Client: What is the target, and where does the binder sit?

Consultant: It is a response regulator receiver domain-containing protein from Dyadobacter, possibly just one domain of it. The binder, a nanobody, covers a helix near the N-terminus and an adjoining loop and helix near the C-terminus. All structures and binding effects here are computed predictions, not measurements.

Client: Here is the target sequence: MKIPPFEVAIVDDNALVRHATRYMLSNNNINIAFEAENGQDCIEKMQQSSQKPDIIVLDMEMPIMTGFQAAVILKKNWPLTKIIAFSGRDDSESIRDILAAGADFFLSKHSEPAAFISLVRSASGLV

And the starting nanobody, numbered sequentially rather than by an antibody scheme: QVQLQESGGGLVQPGGSLRLSCAASGSTRPLFIMGWYRQAPGKQRELVAAIFIDGHANYADSVKGRFTISRDNAKNTVYLQMNSLKPEDTAVYYCTAFLTMFIDQYWGQGTQVTVSS

The two are predicted to dock like this:
């Protein structure tokens, strides 16, 4: 029996963070739909994609279009795609604002790699 | 907290080689990611190579086959062996490191590499 495939998009303006995230996902046999450098780039890739990612790992502190702005647009246009907000700001007020913008889950950038993978699998419905 | 000190830059002829080193201090454990960025005058800083704590390495397309990144986890030191150097490799090379995988990025002061006749 084949486990239903799920795909993750990586949205972060830091090239080394995108590389690290891709490495972690690939090493755990999680497919990557696309990578984007900012919120606008993410929106364009979503518009162009024939198959939408199941999960977007979305950096909240990006230039051009912030993760907050992107989350609003993503949730409005592609509500079935889950959003994991990925942020170095992990105080309770920031988390509340992030979730209010439309993120489905929050992950601190201070988290260990194992917590990152666990959340991605949880969000996909795979445990 | 974490401090990065580069060495090994200099002037070299096209086709030559240089080895950059970067020693980290202020951490009692190996850094999760270490790597090198470079910046030529008037250009954006670009990732050159990075190496994870487990030895997995990634390279920019422009340096693949010519540059090799390695690390000594006991010394918290990263190396960049640069072979077949071209004038286009001329830049300030910055050591960078992440204490954790996704945040707390640290930078060195930079070392000049000049490839010129």

How does substituting the binder's Ile33→His affect affinity: is it enhancing, neutral or detrimental?

Consultant: Enhancing, by prediction. Both side chains at this CDR1 position rest against the target's Leu16, while the binder's Phe102 gains contact with target Ala20. Histidine adds a flat ring capable of hydrogen bonding, though these contacts hardly explain the gain. This mutant becomes the parent sequence, the best so far, on which the next is built.

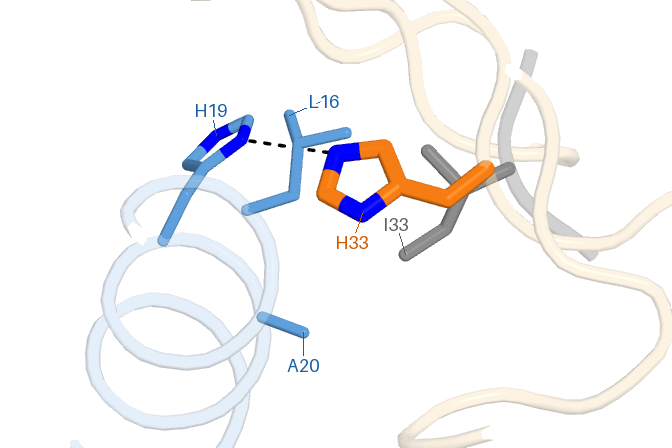
Ile33→His near target Leu16, His19 and Ala20, with the old side chain gray, the new one orange and target residues blue. Only one of the repeated predictions is pictured each time, with dashes for its possible hydrogen bonds; the text follows the consensus of the predictions, so the two can differ.

Client: Is Phe52→Trp/Phe102→Tyr tolerated without loss of affinity?

Consultant: No, predicted affinity falls steeply, and no reliable complex emerges. In CDR2, Phe52 lies against the target's Ala20 and Tyr23; in CDR3, Phe102 fills a largely hydrophobic patch formed by target Ala20, Thr21, Phe86, Lys109 and Phe116. Crowding at 52 or a poorly placed hydroxyl at 102 could be responsible.

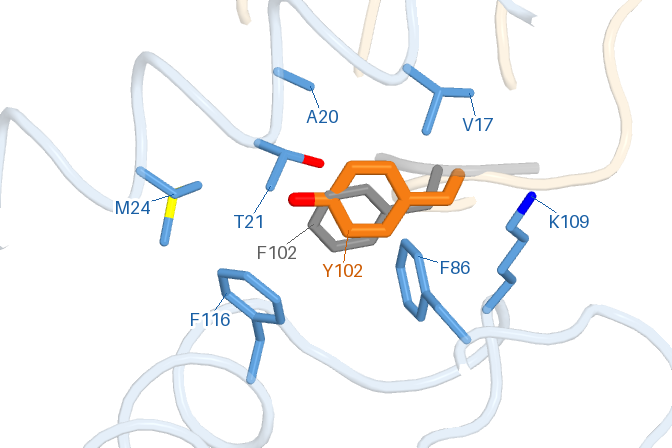
Phe102→Tyr among target Ala20, Thr21, Phe86, Lys109 and Phe116.

Client: Does Met101→Pro/Phe102→Asp damage binding?

Consultant: It does; modelled binding suffers badly, with no convincing placement of the nanobody. Its Met101 normally touches the target's Ala20, Met24 and Pro113. Putting a charge into Phe102's greasy patch seems costly, but this pair cannot separate that from the proline's effect.

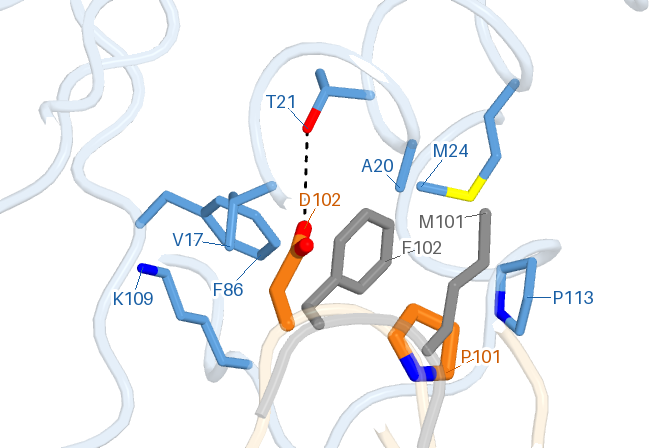
Met101→Pro/Phe102→Asp near target Ala20, Met24, Phe86 and Pro113.

Client: How would you classify Asn58→Lys/Asp104→Glu?

Consultant: Neutral in the prediction. Lysine in CDR2 leans on the target's His19 as asparagine does, and either acid at CDR3 position 104 only grazes target His110. With the contacts much the same, the parent sequence stays.

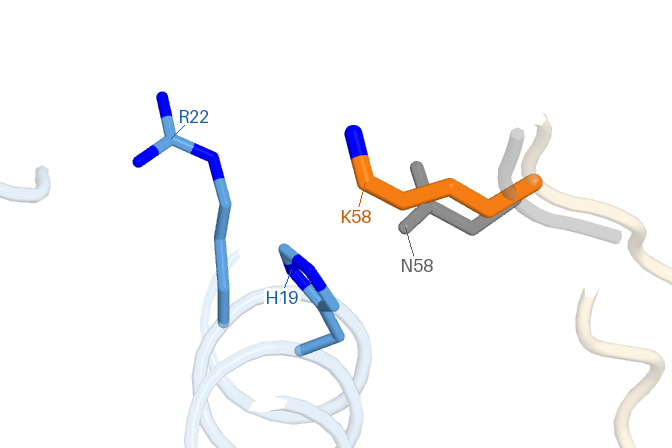
Asn58→Lys beside target His19 and Arg22.

Client: Can the binder take Phe32→Tyr/Ala50→Lys without losing affinity?

Consultant: No, the computed loss is large and the binding mode becomes uncertain. In the parent sequence, CDR1's Phe32 just brushes target Pro113, and CDR2's Ala50 just brushes target Leu16 and His19. A long, charged lysine may not fit where a methyl group sits, although the tyrosine could also contribute.

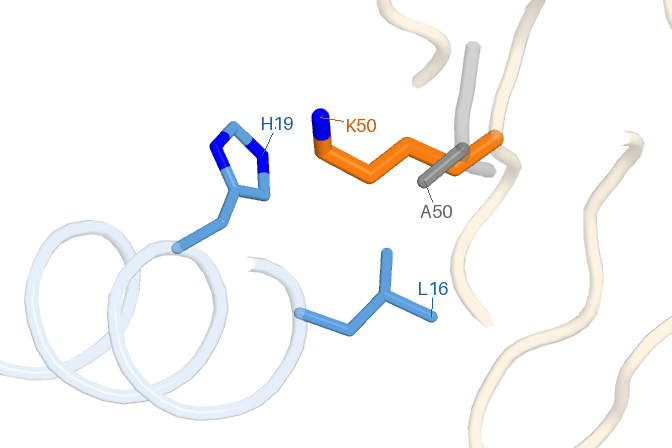
Ala50→Lys beside target Leu16 and His19.

Client: Assess whether Phe102→Ser harms binding.

Consultant: It does, severely, according to the prediction, which finds no dependable docking position. Serine is too small and polar to replace a ring nestled against the target's Phe86, Lys109 and Phe116. As a lone substitution, it suggests that position 102 is an anchor.

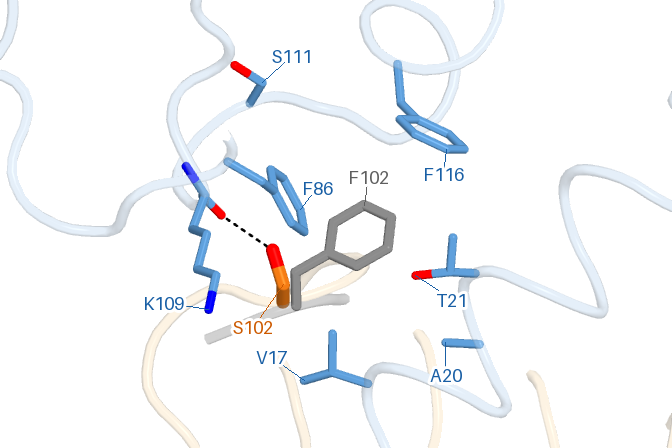
Phe102→Ser facing target Thr21, Phe86, Lys109 and Phe116.

Client: Is Ala50→Ser/Thr96→Asn enhancing, neutral or detrimental?

Consultant: Strongly detrimental as modelled, leaving no trustworthy complex. The binder's Ala50 and Thr96, the latter at the base of CDR3, both skim the target's Leu16. Extra polarity around that leucine may be unwelcome, but such light contacts explain little of so large a loss.

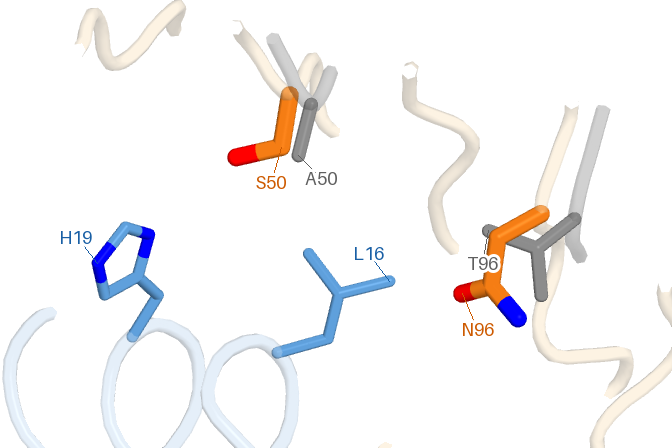
Ala50→Ser/Thr96→Asn near target Leu16 and His19.

Client: Is His33→Val tolerated?

Consultant: No, affinity is predicted to drop. Valine still meets the target's Leu16, but the binder's Phe102 leaves target Ala20 and Thr21 for Met24, and its framework Leu47 picks up target His19. Histidine now outperforms two branched aliphatic residues, perhaps because its ring seats the neighboring loop better.

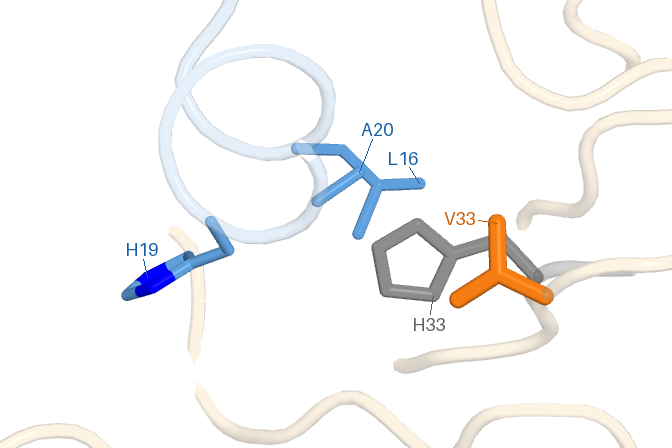
His33→Val beside target Leu16, His19 and Ala20.

Client: Does Phe102→Trp damage binding?

Consultant: It doesn't; predicted binding improves. Tryptophan keeps the target's Phe86, Lys109 and Phe116, gives up Ala20, reaches Pro113 and hydrogen-bonds to Thr21. The indole seems to suit this patch by offering both a broader hydrophobic face and an NH donor. Trp102 joins the parent sequence.

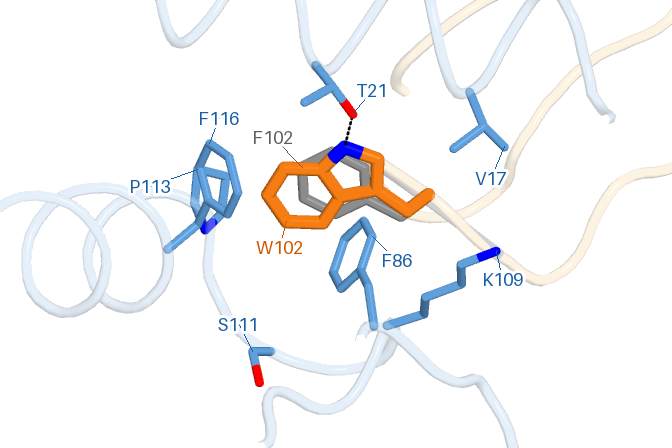
Phe102→Trp among target Thr21, Phe86, Lys109, Pro113 and Phe116.

Client: Which class does His33→Leu/Asp54→Ile fall into?

Consultant: Detrimental, with a large predicted loss and no well-defined complex. In the current parent sequence, His33 touches target Leu16, His19 and Ala20 and hydrogen-bonds to His19, while CDR2's Asp54 hydrogen-bonds to target Tyr23. Neither aliphatic replacement can make those bonds, so either could be at fault.

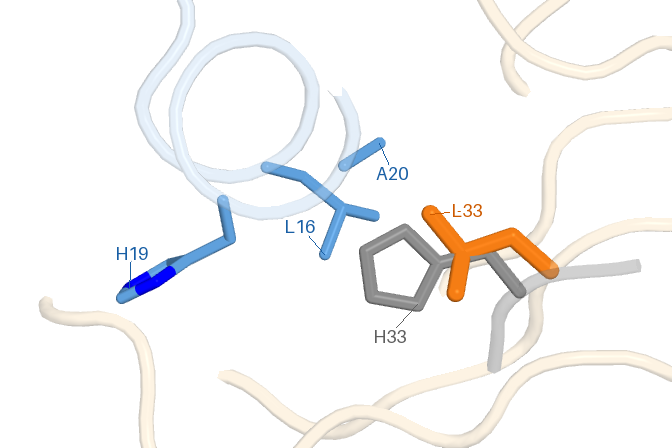
His33→Leu near target Leu16, His19 and Ala20.

Client: Is Phe98→Leu/Thr100→Arg tolerated without loss of affinity?

Consultant: Yes, and computed affinity even improves. In CDR3, Leu98 keeps the target's Leu16 but lets go of Val17, which the binder's Trp102 picks up. Thr100 has no lasting contact, whereas the longer arginine hydrogen-bonds to the backbone of target His110. The binder's Tyr37 also trades packing against Leu16 for a bond to its backbone. The credit cannot be divided, and both substitutions carry forward.

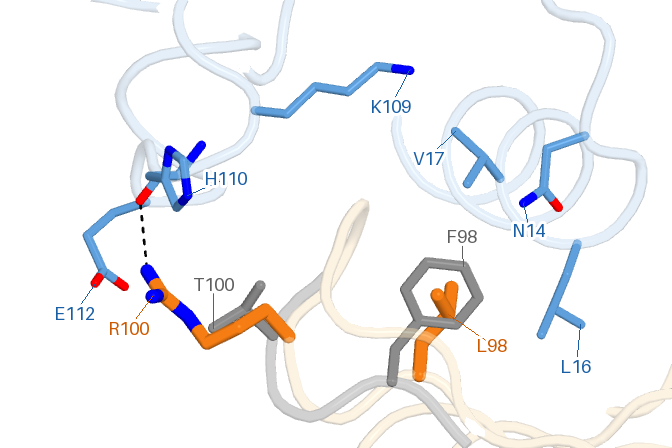
Phe98→Leu/Thr100→Arg near target Leu16, Val17, His110 and Glu112.

Client: Assess whether Leu98→Ser hurts binding.

Consultant: It does; binding is expected to suffer. Serine scarcely reaches the target's Leu16, and the binder's Tyr37 loses its backbone bond there. New contacts, from binder Asn58 to target Arg22 and binder Gln105 to Leu16, do not compensate. Position 98 apparently needs enough hydrophobic bulk to cover that leucine.

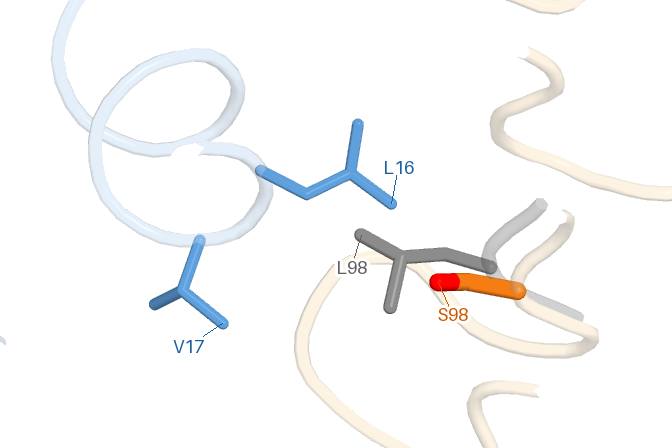
Leu98→Ser beside target Leu16 and Val17.

Client: Classify the effect of Asn58→Leu.

Consultant: Neutral, by prediction. Leucine takes over the contact with target His19, and the binder's His33 slips off target Ala20. Polar, charged and hydrophobic residues all appear acceptable at 58. The parent sequence keeps asparagine.

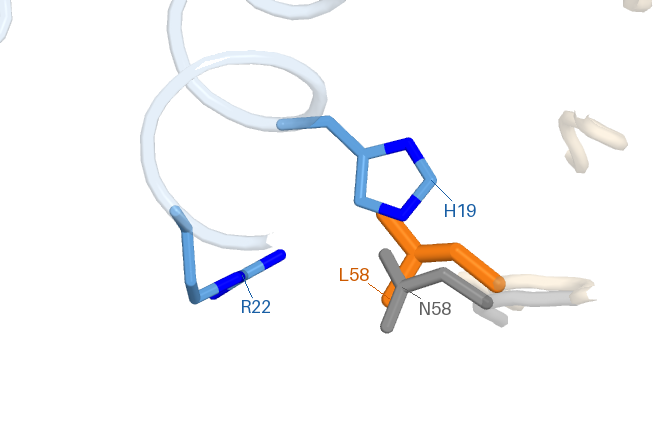
Asn58→Leu beside target His19 and Arg22.

Client: Is Trp102→Phe/Gln105→Glu tolerated?

Consultant: No, much of the predicted affinity is lost. Phenylalanine regains the target's Ala20 but gives up Val17, Pro113 and the hydrogen bond to Thr21. Glutamate in CDR3 keeps glutamine's bond to target Asn14. The earlier single substitution at 102 implicates the missing indole, though the new charge may add to the cost.

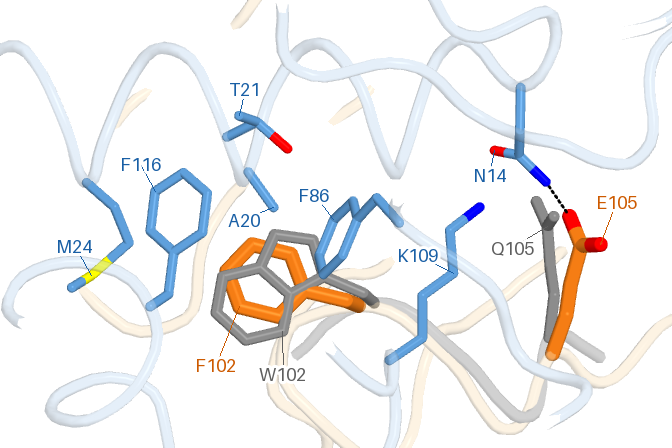
Trp102→Phe/Gln105→Glu near target Asn14, Thr21, Phe86 and Phe116.

Client: Does Met101→Pro/Asp104→Pro damage binding?

Consultant: It doesn't; modelled binding improves. Pro101 holds the target's Met24 and Pro113 but not Ala20, and position 104 makes no persistent contact either way. The binder's Phe32 gains target Met24, its Asp54 settles against Tyr23, and its His33 exchanges His19 and Ala20 for a bond to Leu16's backbone. The prolines may stiffen CDR3 in a useful shape, and both enter the parent sequence. In hindsight, Asp102 is the likelier culprit in the earlier Pro101 mutant.

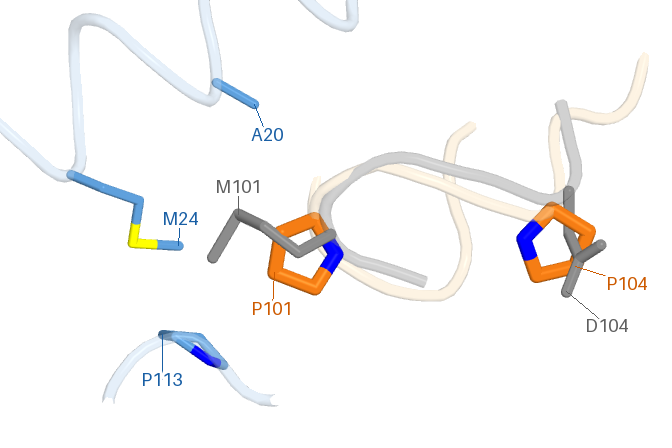
Met101→Pro/Asp104→Pro with target Ala20, Met24 and Pro113.

Client: Is Thr96→Asn on its own enhancing, neutral or detrimental?

Consultant: Markedly detrimental in the prediction. Asparagine touches target Leu16 as threonine does, yet the binder loses hydrogen bonds from Asn58 to target Arg22 and from Arg100 to the Ser111 backbone, along with Asp54's packing on Tyr23. Threonine's branched shape may support the base of CDR3, which would also fit the earlier mutant containing Asn96.

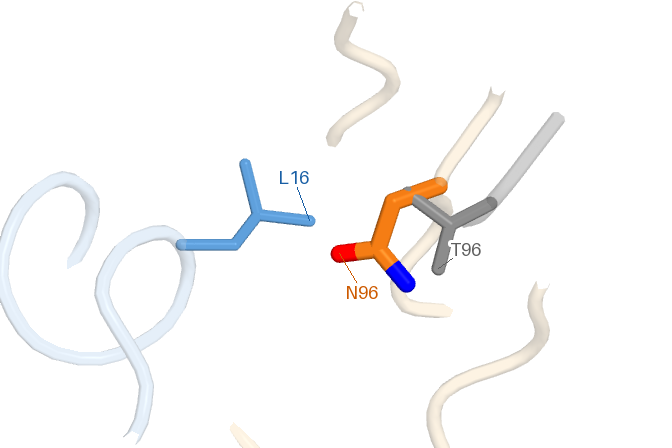
Thr96→Asn beside target Leu16.

Client: Can Phe52→Pro/Ala97→Asn be made without loss of affinity?

Consultant: No, computed affinity declines. The binder's Phe52 spans target His19, Ala20 and Tyr23, while proline retains only Tyr23. Its His33 moves onto those three residues but loses the bond to Leu16's backbone; Arg100 also loses target Ser111, and Trp102 loses Pro113. Position 97 in CDR3 hardly touches Leu16 either way, so the missing ring is the more obvious suspect, though not isolated.

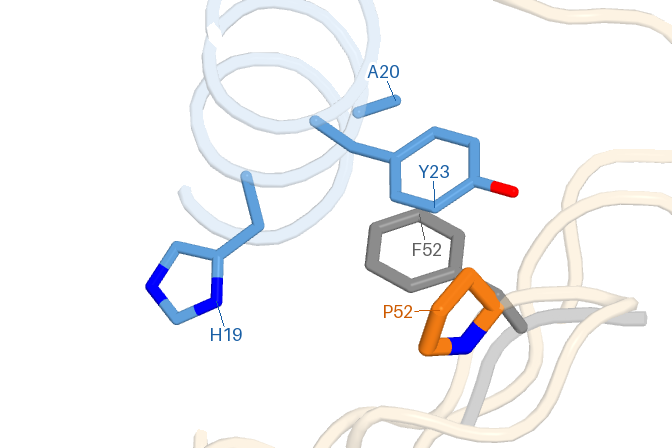
Phe52→Pro facing target His19, Ala20 and Tyr23.

Client: Assess whether Arg100→Tyr/Ile103→Ala damages binding.

Consultant: It does; predicted binding suffers heavily. The binder's Arg100 bonds to the backbone of target His110 and Ser111 and forms a salt bridge with Glu112, whereas uncharged tyrosine merely grazes Glu112. Alanine at 103 keeps target Lys109 but loses isoleucine's contact with His110. Both substitutions probably loosen CDR3's hold on this loop, and contacts with target Leu16, Val17 and Arg22 fall away too.

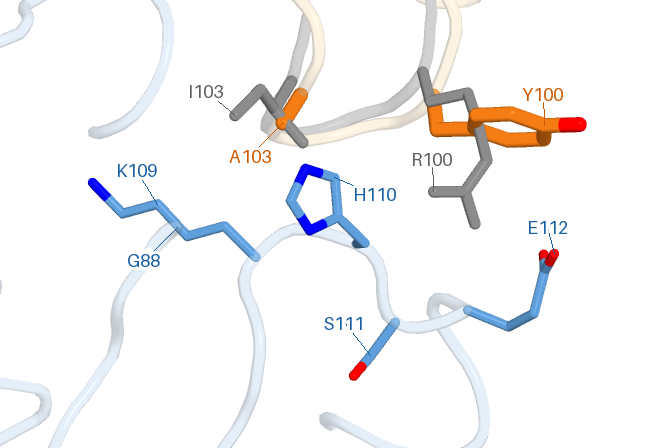
Arg100→Tyr/Ile103→Ala near target Lys109, His110, Ser111 and Glu112.

Client: Which design is best overall?

Consultant: The one carrying Ile33→His/Phe98→Leu/Thr100→Arg/Met101→Pro/Phe102→Trp/Asp104→Pro. It is predicted to bind far better than the starting nanobody, with a confidently modelled interface.

Its sequence is: QVQLQESGGGLVQPGGSLRLSCAASGSTRPLFHMGWYRQAPGKQRELVAAIFIDGHANYADSVKGRFTISRDNAKNTVYLQMNSLKPEDTAVYYCTALLRPWIPQYWGQGTQVTVSS

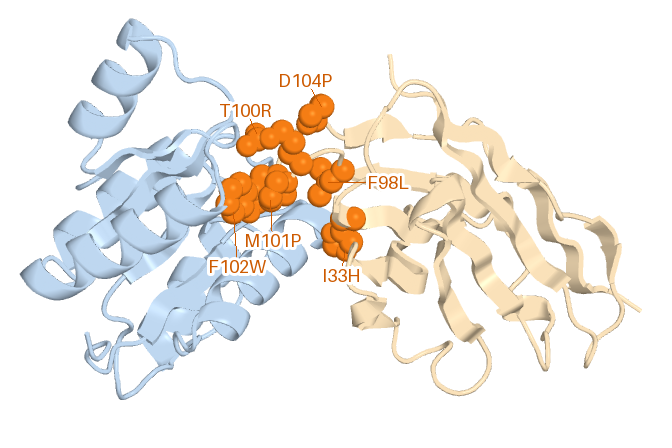
The whole final complex, with the target pale blue, the binder pale orange and side chains that differ from the start shown as orange spheres.

Client: What does this target want from a binder?

Consultant: The predictions favor a large aromatic anchor at binder position 102, ideally tryptophan, which fills the patch around target Phe86, Lys109 and Phe116 and bonds to Thr21. Around the target's Leu16, they favor histidine at 33, threonine at 96 and a hydrophobic residue such as leucine at 98.

Evidence from paired substitutions supports Arg100 and Ile103 against the target loop from Lys109 to Glu112, Phe52 and Asp54 against target Tyr23, and prolines at 101 and 104. Binder position 58 looks permissive.

The predictions argue against small or charged residues at 102, serine at 98, asparagine at 96 and aliphatic residues at 33. Replacing the binder's Ala50 with something polar also looks risky, though that change only appears in pairs.